Substitutions in a nanobody against a DUF1493 family protein

Target, a DUF1493 family protein from Capnocytophaga: MREELQQLIEKFVGKEAFSSQTALNKELHIEGDDAEDLLVAFSEAFEVDISDFPFDDYFYSESKVPYLWFIKFLGLGKEKKPFYIYQLETAIKIKRLL

Starting nanobody, numbered sequentially: EVQVVESGGGLVQPGGSLRLSCAASGFTPGSSLTSIGWYRQAPGNQHERVAIITSIDFTDYPDSVKGRFTISRDNAKNTGYLQMNSLKSEDTAVYYCATSPSRTGDGGFDYWGQGTQVTVSS

Modelled complex:
Amino acid sequence: MREELQQLIEKFVGKEAFSSQTALNKELHIEGDDAEDLLVAFSEAFEVDISDFPFDDYFYSESKVPYLWFIKFLGLGKEKKPFYIYQLETAIKIKRLL
Amino acid sequence: EVQVVESGGGLVQPGGSLRLSCAASGFTPGSSLTSIGWYRQAPGNQHERVAIITSIDFTDYPDSVKGRFTISRDNAKNTGYLQMNSLKSEDTAVYYCATSPSRTGDGGFDYWGQGTQVTVSS
Repeated sequence: MREELQQLIEKFVGKEAFSSQTALNKELHIEGDDAEDLLVAFSEAFEVDISDFPFDDYFYSESKVPYLWFIKFLGLGKEKKPFYIYQLETAIKIKRLL
Repeated sequence: EVQVVESGGGLVQPGGSLRLSCAASGFTPGSSLTSIGWYRQAPGNQHERVAIITSIDFTDYPDSVKGRFTISRDNAKNTGYLQMNSLKSEDTAVYYCATSPSRTGDGGFDYWGQGTQVTVSS
């Protein structure tokens, strides 16, 4: 993992251990406005086009973040794909996040 | 419309310092969370980014200037800064400030200044 990418993610989760195989949403629980802020900063820092990224396939909106425990308990809030850090690494290489 | 003007360039000896300013205008209230990038172009070369400060204040630098250059901004003044220390002859270039007032996600900047010359020579 690139040092600069690790440093960016650390601004959201601190010095927790994570790897390319760690899911931002499922394991680090980055959702809502934090997910948007991280991806925008990622786009700015690494010059990656994220304009076509299907955000809602991976992340809940900020309005649902306080209720994620309850939504998942009811079986209503799934359908979100895991978003792995290696997807960001790939996006750096091809200059697009898909 | 957003306009960007660089200043602070000049002639300096190796080991010297300069501080570049990037004055931006035309932002609407609430859109001052733009990222700011500093780029340079020496004769015969492509543009090189030397600093970025993102919308969340994450900063990054290429190895060629890391530890010597520091980007900052003052959102109240819509002004960015690039502090350049320990300057070397290879830092000689035209320096451009770039910004985007919107979070488009295309990985680029919409607005660029006309540049300010930095010359490092003994």

All structures and binding effects below came from computation, and none was measured.

1. Under D106T, in CDR3, predicted affinity for the target went up. Asp106 had only grazed the target's Ser43, Val48 and Asp49, and Thr106 did the same, so the contacts did not explain the gain. Removing a negative charge near Asp49 may have helped. This variant became the baseline.

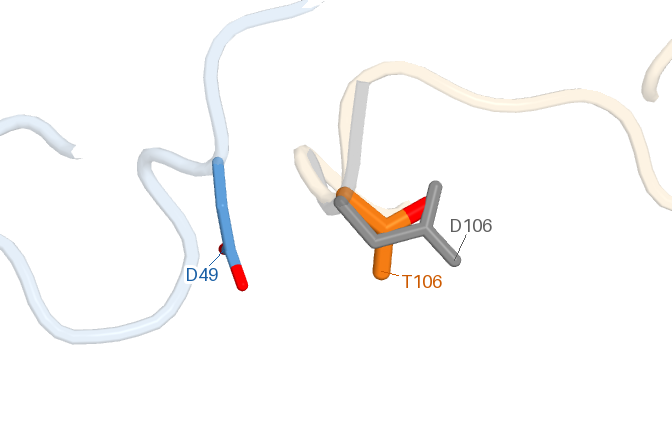
D106T beside target Asp49, with the old side chain gray, the new one orange and the target's residues blue. In every panel, a dashed line is a polar contact in that particular model; some don't hold up in repeat predictions, and the text doesn't count them.

2. If tested, F58P in CDR2 was expected to come out far behind the baseline. Phe58 had rested against the target's helical residues Gln7, Leu8, Lys11 and Ala45, whereas the proline variant could not be placed reliably. Proline probably left that patch uncovered and may also have strained the binder's backbone. Phe58 was kept.

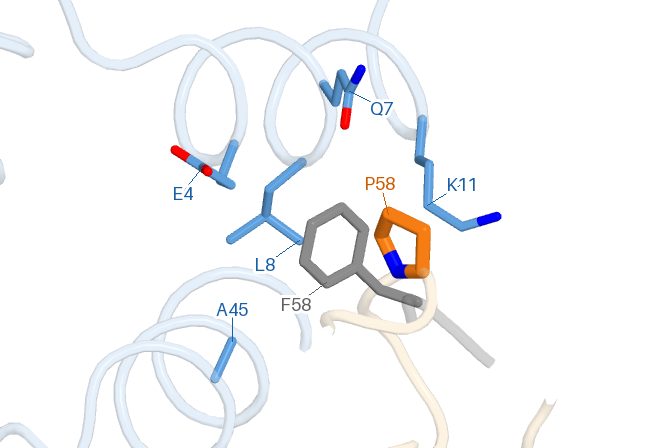
F58P laid onto the earlier pose, with target Gln7, Leu8, Lys11 and Ala45.

3. The CDR3 variant carrying T104L and G107R was set against the baseline, and its computed binding was far inferior. Thr104 had skimmed target Ser51, while Leu104 lay against target Glu36 and Phe55. Arg107 gave up glycine's backbone hydrogen bond to target Ser43 and hardly reached Asp49. The binder's Arg103 also lost its salt bridge and packing with target Asp37, and its Thr54 left target Ala45. These losses apparently outweighed the new packing, and both substitutions were dropped.

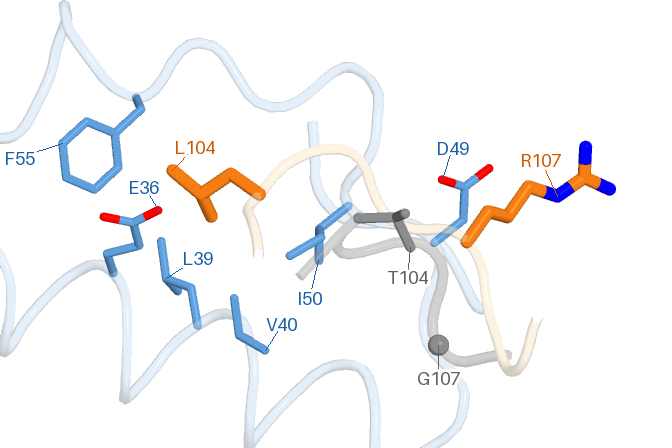
T104L and G107R, with the old binder laid onto the new pose, near target Glu36, Asp49 and Phe55.

4. For F58H, the direction of predicted binding was steeply downward. No dependable pose emerged to compare with phenylalanine's fit around target Leu8 and Ala45. Histidine is smaller and more polar, which suggested that this patch needed a hydrophobic ring and that aromaticity alone was insufficient. The baseline stood.

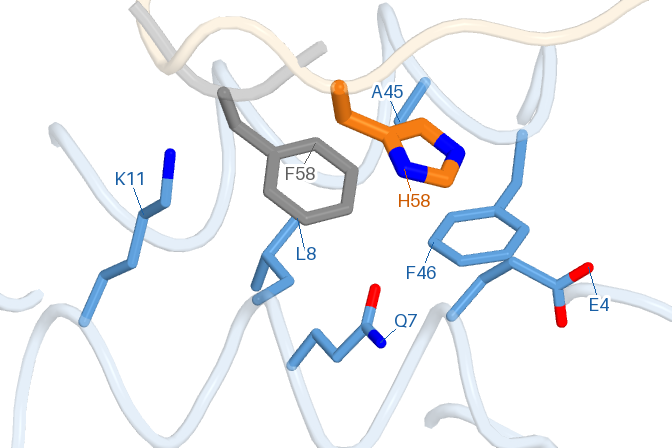
F58H among target Gln7, Leu8, Lys11 and Ala45.

5. Checked in silico, T106H with G107T looked like a large downgrade. His106 replaced threonine's faint contacts with packing and a hydrogen bond to target Ser51, and Thr107 settled against target Glu47, Val48 and Asp49. However, the backbone hydrogen bonds from binder positions 105 and 107 to target Ser43 both disappeared. A side chain at 107 may have displaced the loop, although this step did not separate the substitutions. Neither was retained.

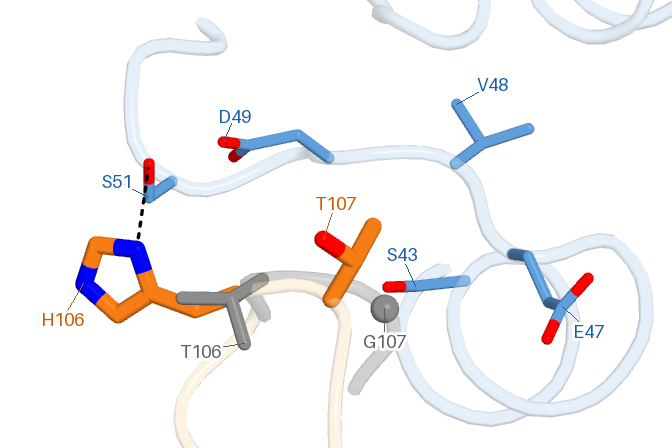
T106H and G107T with target Ser43, Glu47, Val48, Asp49 and Ser51.

6. Under I56W in CDR2 and T106R in CDR3, modelled affinity fell sharply. Ile56 had touched target Lys11, Phe12, Asp37 and Ala41. Trp56 kept Phe12 and Asp37, adding a hydrogen bond to the latter, but lost Lys11 and Ala41, and binder Arg103 stopped packing against Asp37. Arg106, like threonine, only brushed the target. Tryptophan may have been too bulky, though a cost from arginine could not be excluded. The baseline was unchanged.

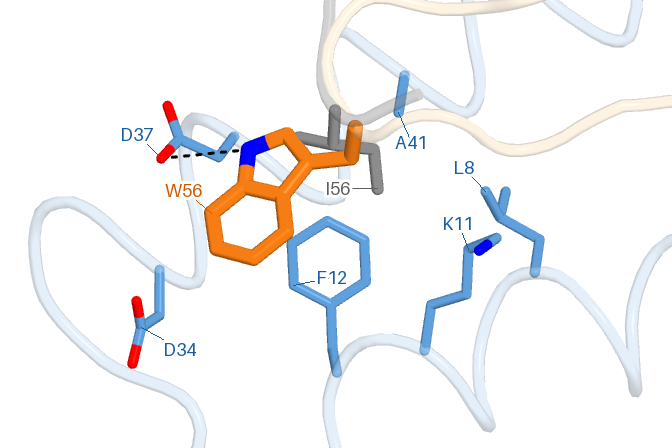
I56W with target Lys11, Phe12, Asp37 and Ala41.

7. In a test, S35K in CDR1 was expected to finish far behind the baseline. Lys35 leaned on target Glu44 as serine had, forming no salt bridge despite the opposite charges. Binder Arg49 gained a salt bridge with target Glu47, while binder Arg103 lost its packing against target Asp37. This exchange did not readily account for so large a drop. Ser35 stayed.

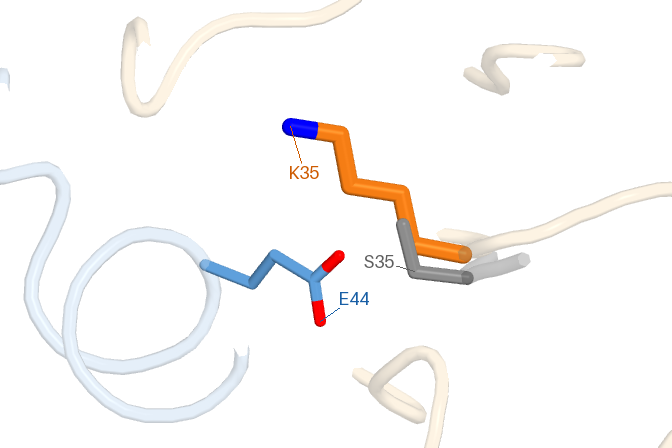
S35K beside target Glu44.

8. Set against the baseline, the CDR2 variant T54N was far inferior in predicted binding. Thr54 had sat against target Ala41, Glu44 and Ala45. Asn54 added a hydrogen bond to the Ala41 backbone but left Ala45. Binder Ile52 gained contact with target Glu44, while binder Ser35 lost its packing there and Ser55 lost a hydrogen bond. Binder Ile56 also left target Asp37. The longer, more polar side chain seemed to unsettle its neighbours, and it was not kept.

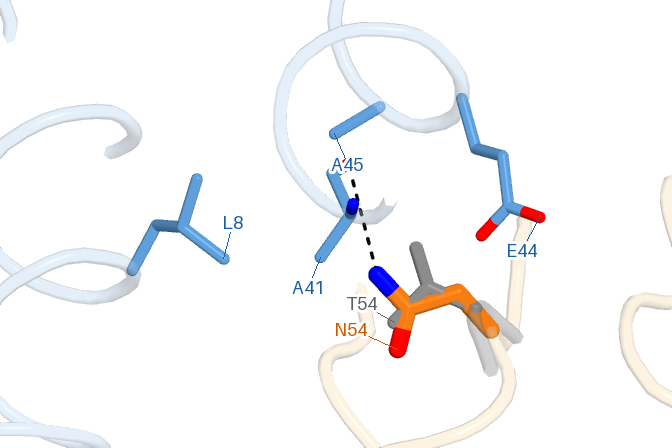
T54N with target Leu8, Ala41, Glu44 and Ala45.

9. For F58R with G107Y, computed binding pointed steeply downward. The variant had no trustworthy pose, so new contacts could not be read. Losing the Phe58 ring and crowding the place where Gly107 had bonded to target Ser43 were both plausible causes. Both substitutions were discarded.

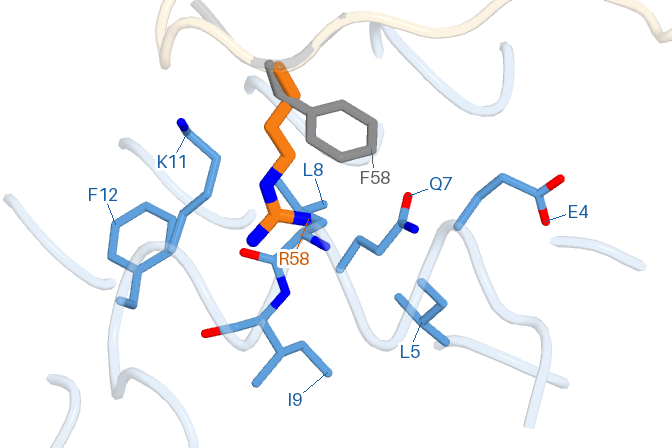
F58R laid onto the earlier pose, near target Gln7, Leu8 and Lys11.

10. An in silico check of F58Y with T106K suggested a downgrade. Tyr58 preserved phenylalanine's packing and added a hydrogen bond to the backbone of target Glu4. Lys106 packed against and hydrogen-bonded to target Ser51, where threonine had made no firm contact. The contacts did not explain the decline, though stripping water from the new polar groups may have cost more than the bonds returned. The baseline stood.

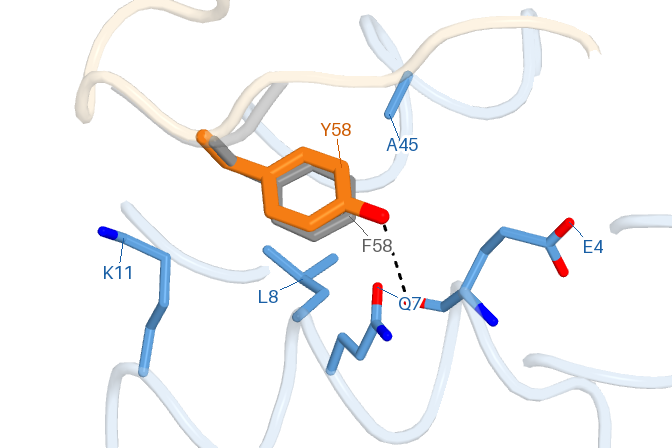
F58Y with target Glu4, Gln7, Leu8, Lys11 and Ala45.

11. Under G107I, predicted affinity went down by a wide margin. Ile107 lay against target Glu47, Val48 and Asp49, but binder positions 105 and 107 lost their backbone hydrogen bonds to target Ser43. This repeated the pattern of step 5 with a single substitution, supporting the inference that the loop needed glycine at 107 to approach Ser43. Gly107 was kept.

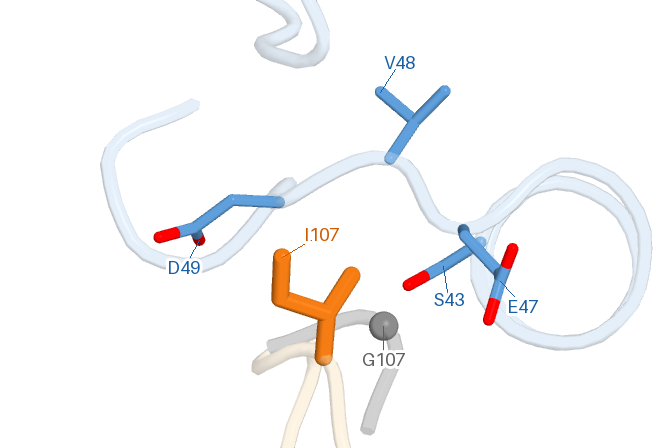
G107I with target Ser43, Glu47, Val48 and Asp49.

12. If tested, I56V was expected to come out about level with the baseline. The shorter Val56 no longer reached target Lys11 but still met Phe12, Asp37 and Ala41. A compact, branched hydrophobic side chain therefore seemed sufficient, and the Lys11 contact dispensable. Ile56 stayed.

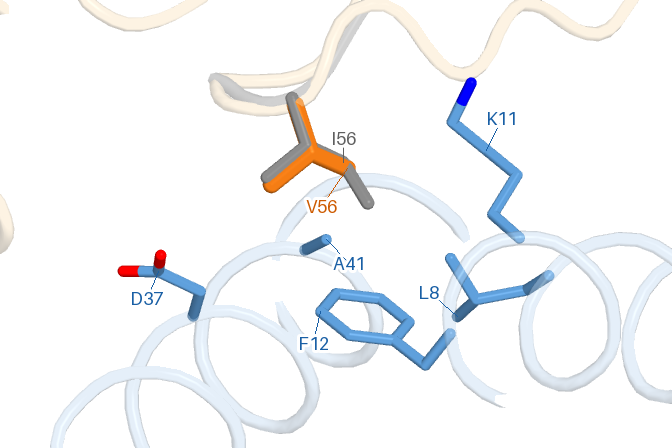
I56V with target Lys11, Phe12, Asp37 and Ala41.

13. The CDR1 variant T34S was compared with the baseline, and its modelled binding was essentially indistinguishable. Thr34 had scarcely reached target Glu44, whereas Ser34 hydrogen-bonded to it. The new bond may simply have replaced bonds to water. The substitution was not carried forward.

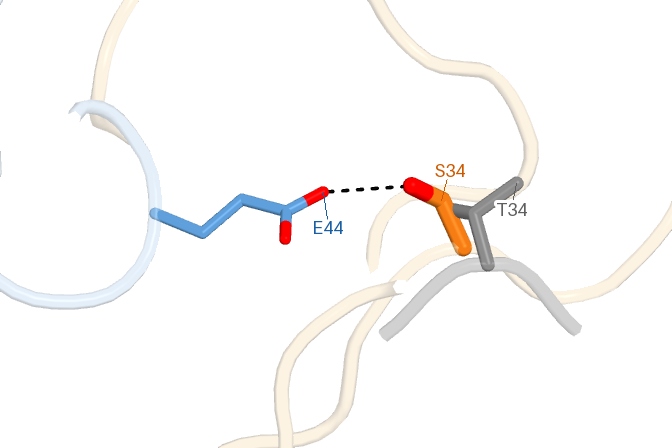
T34S beside target Glu44.

14. For S35P in CDR1 with D60I in CDR2, the direction of predicted binding was upward. Pro35 rested on target Glu44 as serine had. Asp60 had held a negative charge close to target Glu4, while Ile60 packed against target Glu4, Ala45 and Phe46. Binder Arg103 lost its packing against target Asp37. Exchanging repulsion for nonpolar contact was a plausible reason for the gain, as was stiffening by proline, but neither substitution was tried alone. The pair entered the baseline.

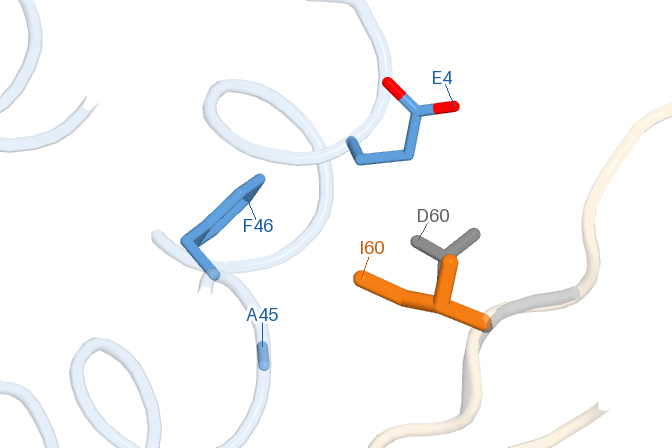
D60I with target Glu4, Ala45 and Phe46.

15. Checked in silico, P101A in CDR3 looked like a wash. Neither proline nor alanine made lasting contact with the target, and the loop apparently did not depend on proline's rigidity here. Pro101 remained.

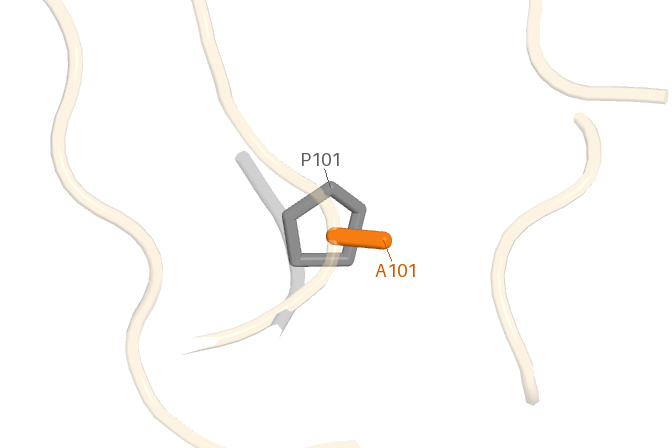
P101A, with no target residue near enough to be drawn.

16. Under T104R, computed affinity held roughly steady. Arg104 only skimmed target Ser51, as threonine had, and binder Phe58 picked up a contact with target Glu4. The added charge formed no salt bridge, which may be why it made little difference. Thr104 was kept.

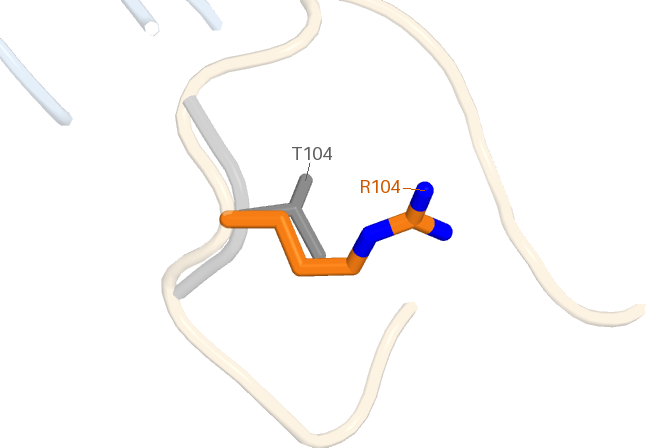
T104R, with no target residue within drawing range.

17. Put to a test, T54H with G105Q was expected to land far behind the baseline. Thr54 had fitted against the target helix, and the Gly105 backbone had hydrogen-bonded to target Ser43 and to the backbones of Ile50 and Ser51. The variant gave no reliable pose. Either larger side chain could have obstructed these close approaches, and neither was adopted.

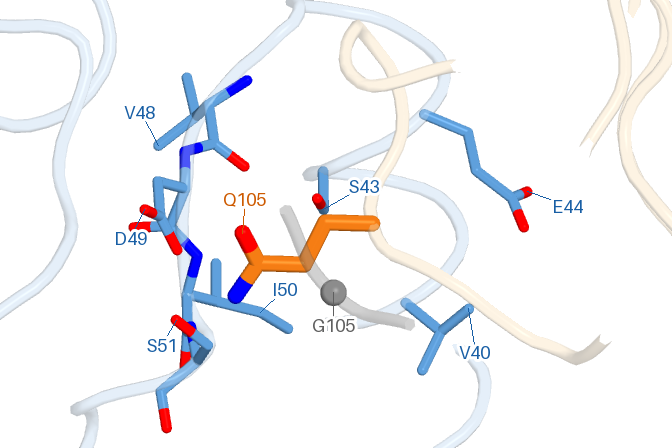
G105Q laid onto the earlier pose, near target Ser43, Ile50 and Ser51.

The best design carried S35P, D60I and D106T. Its interface was modelled with confidence, and its predicted binding was far better than that of the starting nanobody.

Final sequence: EVQVVESGGGLVQPGGSLRLSCAASGFTPGSSLTPIGWYRQAPGNQHERVAIITSIDFTIYPDSVKGRFTISRDNAKNTGYLQMNSLKSEDTAVYYCATSPSRTGTGGFDYWGQGTQVTVSS

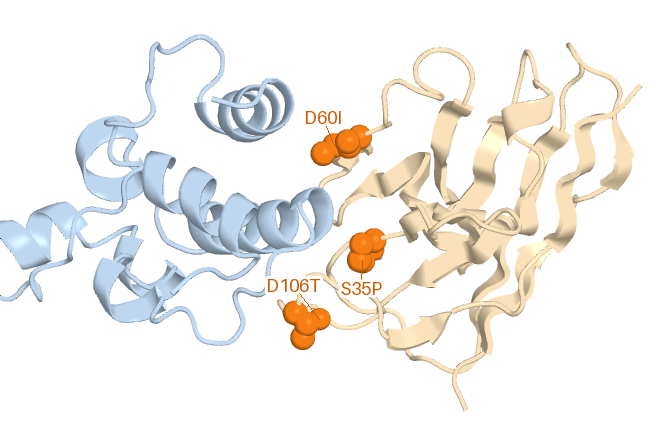
The final complex, with the target pale blue, the binder pale orange and the side chains that differ from the start as orange spheres.

Against the target's helices, the predictions favored a closely fitted, largely nonpolar CDR2. That meant phenylalanine at binder position 58 over target Leu8 and Ala45, isoleucine or valine at 56 against target Phe12 and Ala41, and a small threonine at 54. They also favored neutral residues over aspartates near target Glu4 and Asp49: isoleucine at 60, tried only together with Pro35, and threonine at 106.

The favored design kept its polar anchors. Framework Tyr39 bonded to target Glu47, and framework Arg49 to the target backbone at Glu44 and Ala45. Binder Ser55 held target Glu44, and binder Arg103 paired with target Asp37, although none of these anchors was varied. In CDR3, the predictions favored keeping glycine at 107, and probably at 105, for backbone bonds to target Ser43. They tolerated the single substitutions at binder positions 34, 101 and 104, but argued against lysine at 35, larger residues at 54 and probably 56, replacing Phe58, and gaining side-chain contacts at the expense of the CDR3 backbone's hydrogen bonds.